# A minibinder against a Streptomyces 2',3'-cyclic-nucleotide 2'-phosphodiesterase/3'-nucleotidase

The modelled binding surface on this Streptomyces 2',3'-cyclic-nucleotide 2'-phosphodiesterase/3'-nucleotidase centred on a strand near the start of the sequence shown, together with a second strand and nearby loops.

Target sequence, possibly a single domain of the enzyme: MEKTRTQFYVVKRGDNLTKIARMHHVTLDQILEWNPQIEDPDVIHPGQRIRVAPPRGEGGEDGEYETTPFQGQTSSKRQ

Starting minibinder, 92 residues long: GPYSSEFYPEVNLAEVYRQIERLYRRARREGRASVTIPAGQWEIFMELDQNPDGPDDFGFYVSVELKNGGQREVDALIEALWDLIEEAIANN

Here is the predicted structure of the unmutated complex.
Amino acid sequence: MEKTRTQFYVVKRGDNLTKIARMHHVTLDQILEWNPQIEDPDVIHPGQRIRVAPPRGEGGEDGEYETTPFQGQTSSKRQ
Amino acid sequence: GPYSSEFYPEVNLAEVYRQIERLYRRARREGRASVTIPAGQWEIFMELDQNPDGPDDFGFYVSVELKNGGQREVDALIEALWDLIEEAIANN
Repeated sequence: MEKTRTQFYVVKRGDNLTKIARMHHVTLDQILEWNPQIEDPDVIHPGQRIRVAPPRGEGGEDGEYETTPFQGQTSSKRQ
Repeated sequence: GPYSSEFYPEVNLAEVYRQIERLYRRARREGRASVTIPAGQWEIFMELDQNPDGPDDFGFYVSVELKNGGQREVDALIEALWDLIEEAIANN
């Protein structure tokens, strides 16, 4: 059984990587690791696409992940 | 994107775009809105989150999952979704 999953966030005005990391419950260092194209953490633009989870295979589970629609529509959701 | 629907034949992009338009209307009213679109082996989750500190700006989160397929198929759908999102931003 193969599952492939990709998650990204589209930057809005007023965002910075620290806020994005906090929003997605990850560290700034992790964001930078997943987005090697970002050379300066202080330079991001509205409309820019940011990976907010490990690239495929990094930090993946052993295949017991189930696809569940999110029920809560709060500001912070568990991933 | 540049790829044909053969990578994601189960996904109706016109319907996805209509759902994005609904998301904008809901998020403007409620500050946040999300939708899950199942399509065969695919699951597409999208969420808009209004910037509380600024003008009418929204963060746009996307999660795409494919049960029986690889990254090539997911990347193709991601680029098509990106094109739809850019169009939706321009029109909303």

Every structure and outcome was computed rather than measured, with effects judged by comparing predicted interfaces. Each candidate carried one or more replacements in the binder and was compared with the baseline, the best design up to that point.

## The binder's sheet and helices

With F58W/I78L in place, the target was predicted to be engaged less well than by the starting design, which remained the baseline. The pair enlarged an aromatic ring in the binder's third strand and moved a side-chain branch in its second helix. Neither design could be placed reliably on the target, and the loss could not be assigned to either replacement.

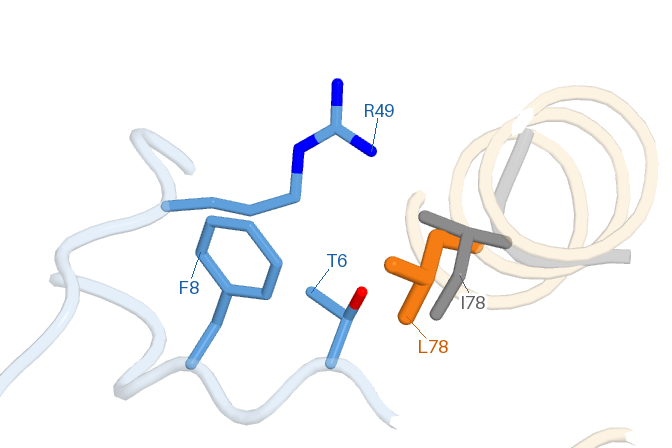
I78L is shown with the old side chain in gray, the new one in orange, and target T6, F8 and R49 in blue. Dashes in these pictures mark polar contacts in a single prediction; the text counts only contacts that most of the models share.

Once F60A was made, the binder was expected to grip the target more loosely than the baseline did. Alanine removed an aromatic ring from the third strand, perhaps costing some packing, but without a dependable complex for either design this remained a guess. The candidate was dropped.

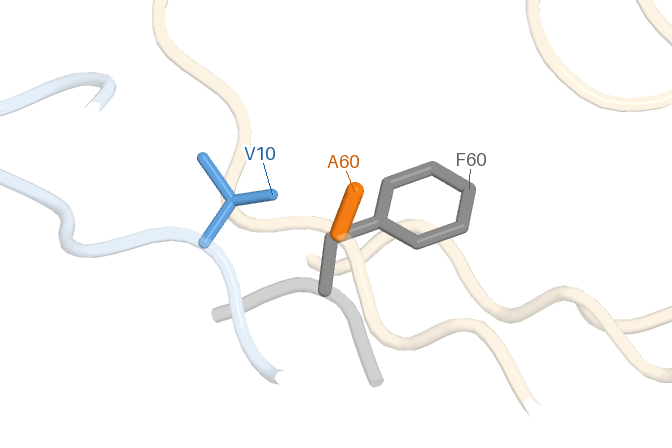
F60A is shown beside target V10.

Following R32H/S63T, predicted binding was weaker than the baseline's, and the pair was set aside. Histidine replaced a long, positive side chain in the first strand, while threonine added a methyl group in the third. The binder's placement was still uncertain, so no contact could account for the result.

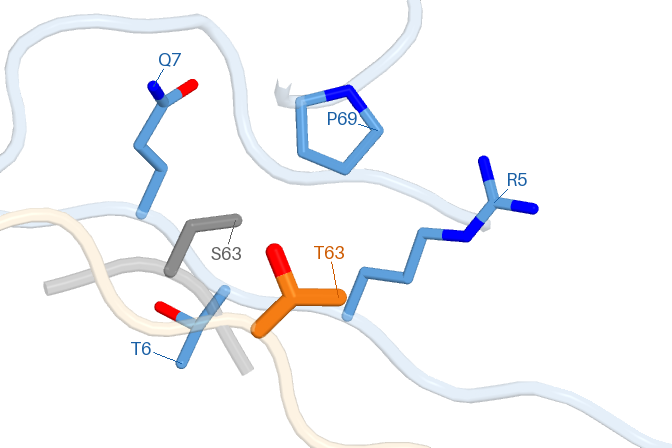
S63T is shown with target R5, T6, Q7 and P69.

For F45Y, the computed verdict was neutral. It added a hydroxyl to a ring in the second strand, and neither version settled into a trustworthy position on the target. The binder kept F45.

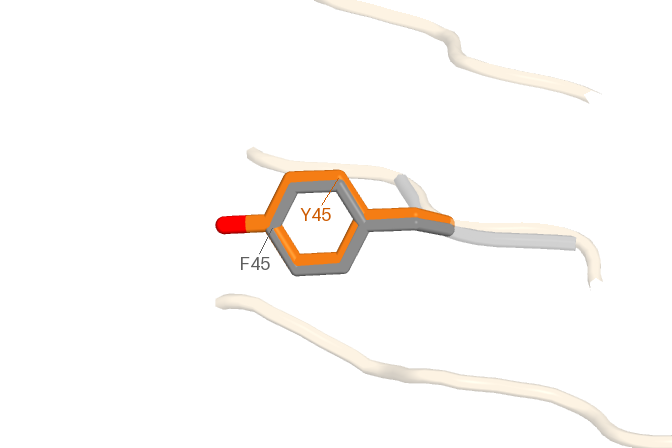
F45Y is shown with the old binder laid onto the new pose and no target residue near enough to draw.

Relative to the baseline, R26Y gave a roughly equivalent binder in the prediction. Trading a positive charge for an aromatic ring in the first helix left the binding arrangement as unresolved as before, and the replacement was not kept.

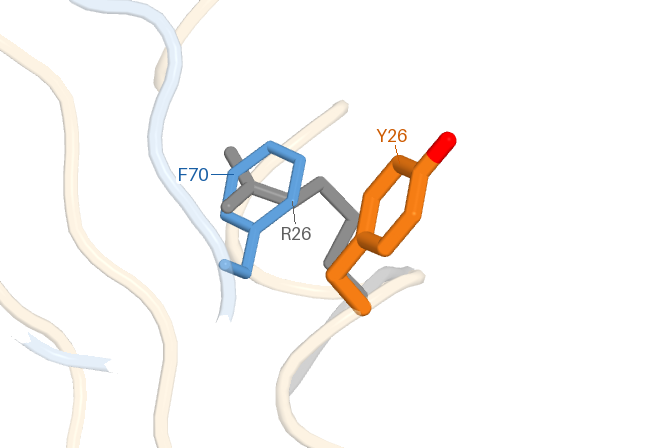
R26Y is shown near target F70, with the old binder laid onto the new pose.

K67M, in the third strand, had an essentially neutral influence on predicted binding. This candidate could be placed on the target, with its M67 resting against target K3. Removing a positive charge beside a lysine might seem helpful, but a plausible contact did not amount to an improvement, and the starting design stayed the baseline.

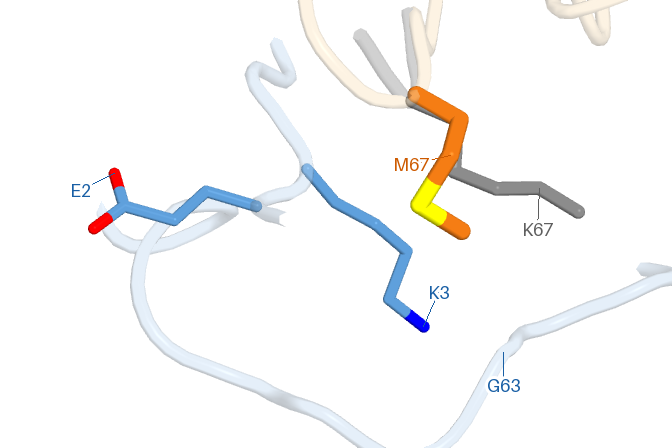
K67M is shown in an overlay with target E2, K3 and G63.

## The paired strands and their flanking loops

With G54D in place, the target was predicted to be engaged far better than by the baseline. The glycine version had no reliable placement, whereas D54, in a binder loop, formed a salt bridge with target R13. Glycine has no side chain to offer an arginine, so the new carboxylate probably helped anchor this end of the interface. G54D was carried forward as the new baseline.

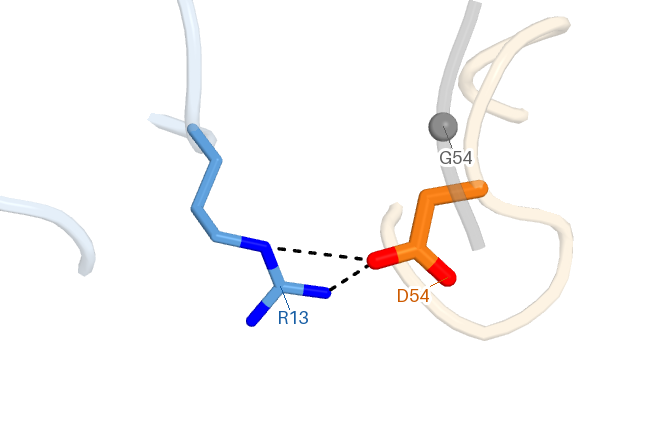
G54D is shown beside target R13, with the old binder laid onto the new pose.

Once F60A was made on this new baseline, the modelled grip loosened. Both residues touched target V10 and shared a backbone hydrogen bond with it, a bond that needs no particular side chain. Elsewhere, binder I85 lost contact with target F8, suggesting that the ring had helped position the second helix in this design. The baseline retained F60.

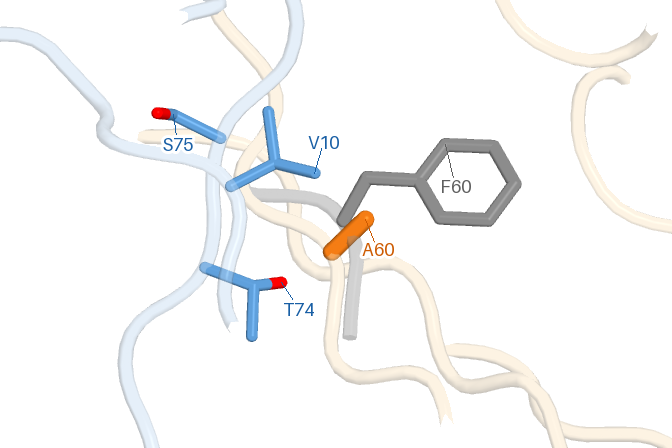
F60A is shown in an overlay with target V10, T74 and S75.

Following D57L, the target was predicted to be bound far more weakly, and the candidate was rejected. Binder D57, a loop residue, had lain against target K12 and R13 and hydrogen-bonded to the backbone of R13. With leucine, the complex no longer had a well-defined arrangement. Leucine is similar in size, but its side chain can neither accept that bond nor complement the positive charges, which probably explained the loss.

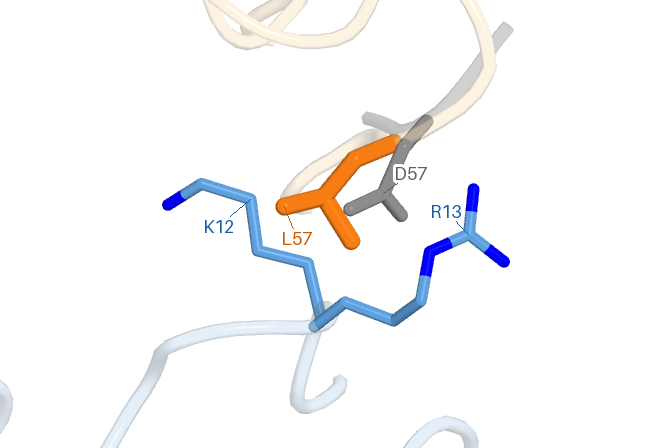
D57L is shown with target K12 and R13, the variant laid onto the earlier design's pose.

For N68K, the computed verdict was a loss. In the loop after the third strand, binder N68 had touched target M1 and made a backbone hydrogen bond with target E2. Lysine kept the M1 contact but lost the bond. Because that bond joined main-chain atoms, the replacement may have acted by altering the loop's shape, as asparagine adopts some turn conformations more readily than lysine. N68 stayed.

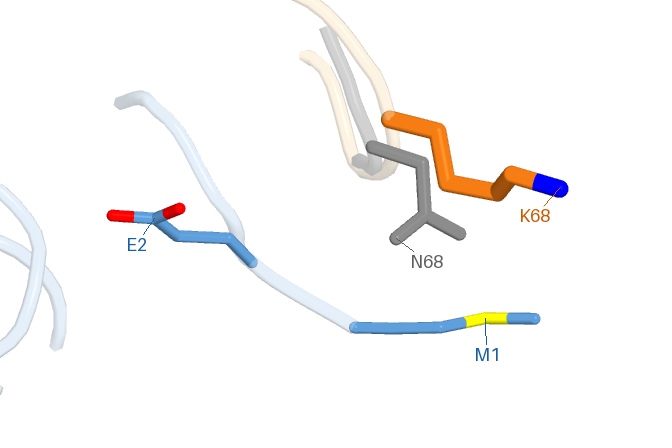
N68K is shown in an overlay with target M1 and E2.

## The patch around target F8, V10 and R49

Relative to the baseline, F60A/W82M made a far better predicted binder and was carried forward. Both positions kept their partners: binder A60 still bonded to and touched target V10, while M82, in the second helix, met target F8, V10 and R49 as tryptophan had. The contacts changed around them. Binder D49 reached target K12, binder V74 reached target T6, and binder Q71 left target T4 and T6 to hydrogen-bond with the backbone of target P55. Binder V62 stopped packing against target F8.

F60A alone had been unfavorable on the same baseline, so the comparison pointed to W82M, at least in the presence of A60. A slim, flexible methionine may have let the helix settle more comfortably than a bulky tryptophan did. Whether methionine needed that alanine was not tested.

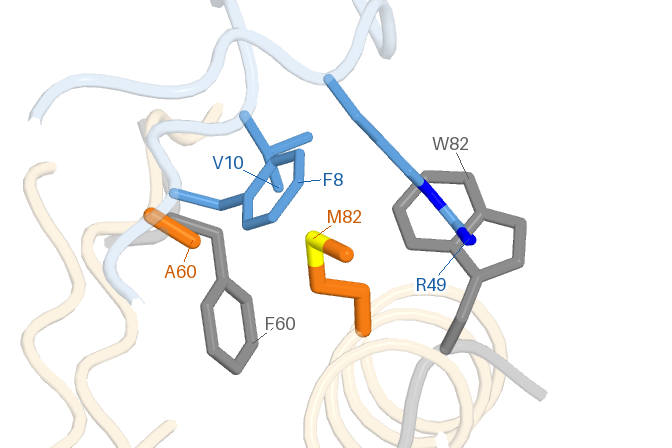
W82M and F60A are shown in an overlay with target F8, V10 and R49.

A60T/D83E, in the third strand and second helix, disfavored predicted binding and was not kept. Threonine preserved alanine's contacts with target V10. Binder D83, however, had formed a salt bridge with target R49, and E83 found no steady partner despite having the same charge. The earlier shifts at binder D49, V62 and Q71 were reversed, and binder D57 stopped packing against target R13. Glutamate's extra length may have spoiled the bridge, or threonine may have shifted the sheet, but the pair did not separate these possibilities.

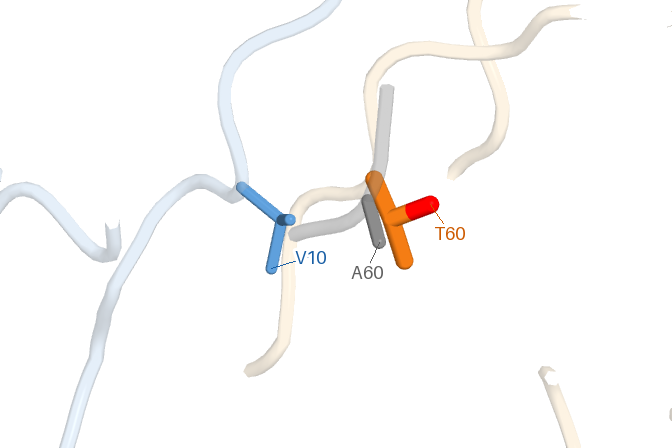
A60T is shown beside target V10.

With M82Y in place, predicted engagement fell far below the baseline's. Methionine had fitted against target F8, V10 and R49, whereas the tyrosine candidate could not be positioned with any certainty. Together with the tryptophan comparison, this suggested that the patch accommodated rigid aromatic rings poorly. M82 was retained.

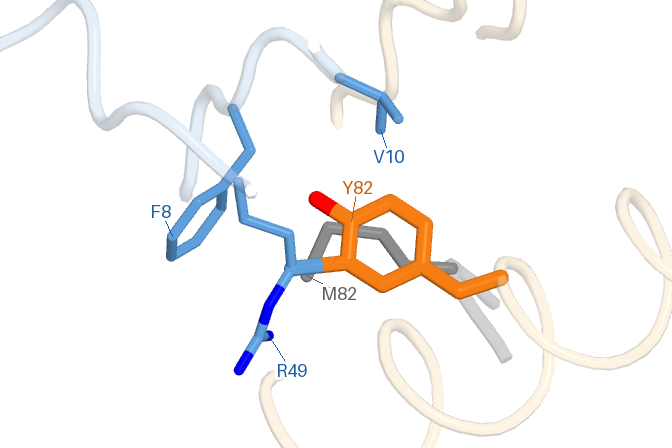
M82Y is shown with target F8, V10 and R49.

## The two ends of the strand pairing

Once E47A/F58Y was made, the binder was expected to hold the target far more loosely, and the baseline stood. Binder position 47, in the second strand, had no lasting target contact before or after. In the third strand, either ring at position 58 only grazed target V10, V11 and K12. Binder D49 lost its packing against target K12, but the contacts did not explain so large a drop or show which replacement caused it.

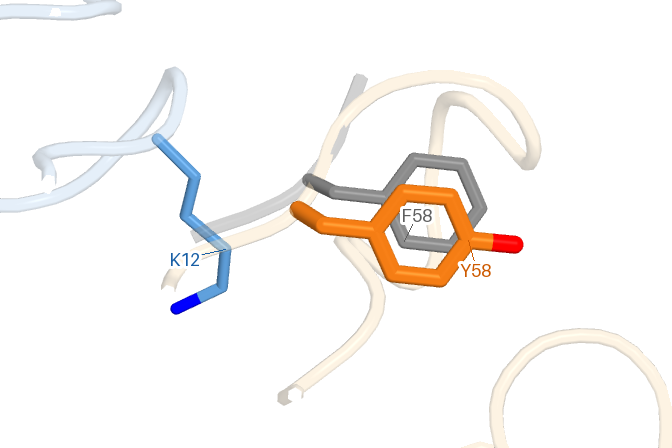
F58Y is shown beside target K12.

Following G69H, modelled binding was far weaker than the baseline's. The backbone of binder G69, in the loop before the second helix, had hydrogen-bonded to target T4, and with histidine no dependable complex emerged. Glycine allows backbone angles and close approaches that other residues resist, and this turn probably relied on that freedom. G69 was kept.

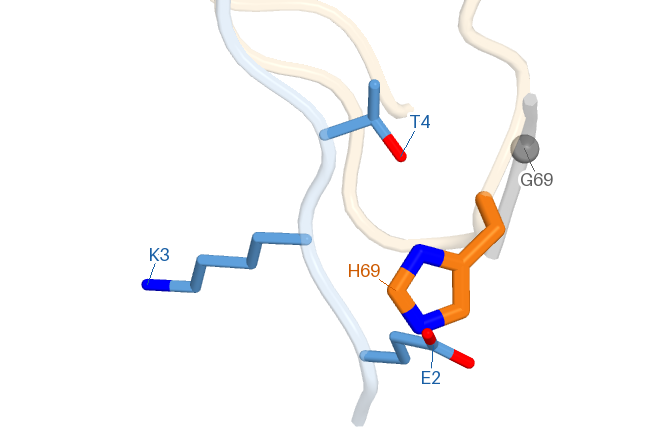
G69H is shown with target E2, K3 and T4, the variant laid onto the earlier design's pose.

## The second helix and the loop leading into it

For I78A, the computed verdict was a gain. Isoleucine in the second helix had pressed against target T6, Q7 and F8, while alanine touched only F8. At the same time, binder D75 gained a hydrogen bond to target T6. The smaller side chain may have let the helix sit more favorably against the target strand, showing how a residue can touch less while the whole interface benefits. I78A joined the baseline.

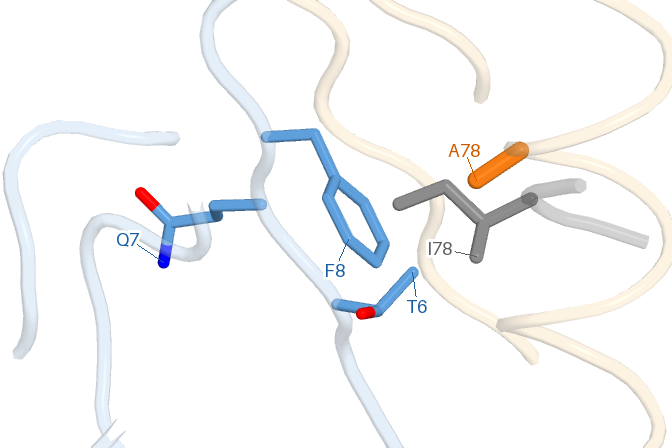
I78A is shown with target T6, Q7 and F8.

Relative to that baseline, G70T gave about the same predicted binding and was not adopted. Both glycine and threonine at this loop position merely brushed target T4. Unlike neighbouring G69, binder G70 made no hydrogen bond to the target and apparently had room for a side chain.

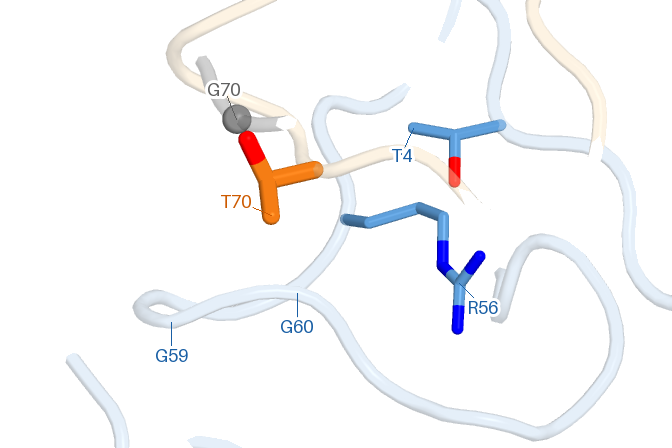
G70T is shown with target T4, R56, G59 and G60.

M82L, on the binding face of the second helix, disfavored binding in the prediction and was discarded. Leucine kept methionine's contacts with target F8 and R49 but no longer reached target V10. Being hydrophobic was apparently not enough: the shorter, branched leucine seemed to lack reach, while tryptophan and tyrosine seemed too bulky or rigid.

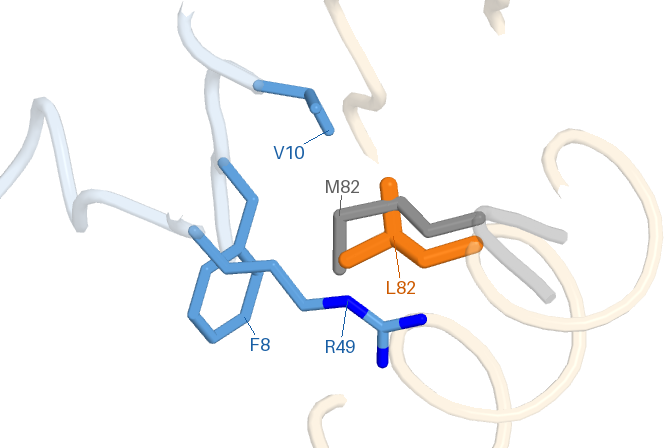
M82L is shown with target F8, V10 and R49.

## The whole interface

The best design overall carried G54D/F60A/I78A/W82M. It was predicted to bind far better than the starting design, with a confidently modelled interface.

Final sequence: GPYSSEFYPEVNLAEVYRQIERLYRRARREGRASVTIPAGQWEIFMELDQNPDDPDDFGAYVSVELKNGGQREVDALAEALMDLIEEAIANN

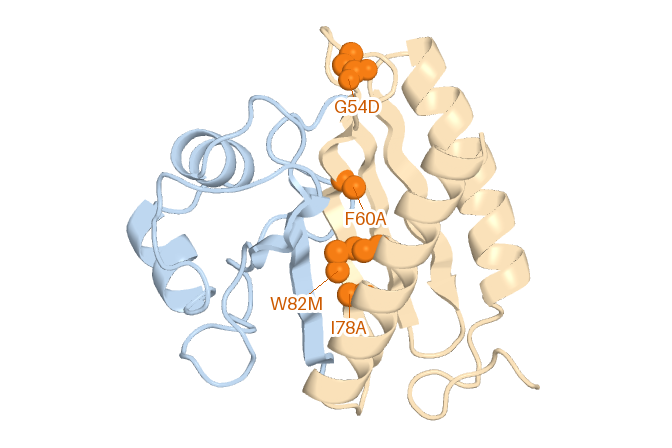
The whole final complex is shown with the target in pale blue, the binder in pale orange, and side chains that differ from the start as orange spheres.

The predictions favored a binder that paired its own strand with the target's. Binder A60, V62, V64, L66 and N68 made backbone hydrogen bonds with target V10, F8, T6, T4 and E2, respectively. Between them, the aromatic binder Y61 lay against target Q7, H24, V52 and T74, and the acidic binder E65 formed salt bridges with target K3 and R5. In the turn beyond the strand, asparagine at 68 and glycine at 69 were preferred to the alternatives tried.

They also favored acidic side chains opposite the target's other basic residues. Binder D49, D54 and D57 gathered around target K12 and R13, with the clearest evidence for aspartate at 54 and 57. Along the second helix, binder D75 paired with target R51, and binder E79, D83 and E86 with target R49.

Over target F8 and V10, the predictions favored modest hydrophobic side chains: a small alanine at binder position 78 and a long, flexible methionine at 82. Alanine at 60 belonged to an improved design only alongside that methionine. The choices to avoid, by these predictions, were tryptophan, tyrosine or leucine at 82, a hydrophobic leucine at 57, lysine at 68 and a bulky histidine at 69, along with the pairs A60T/D83E and E47A/F58Y, whose individual contributions remained unresolved.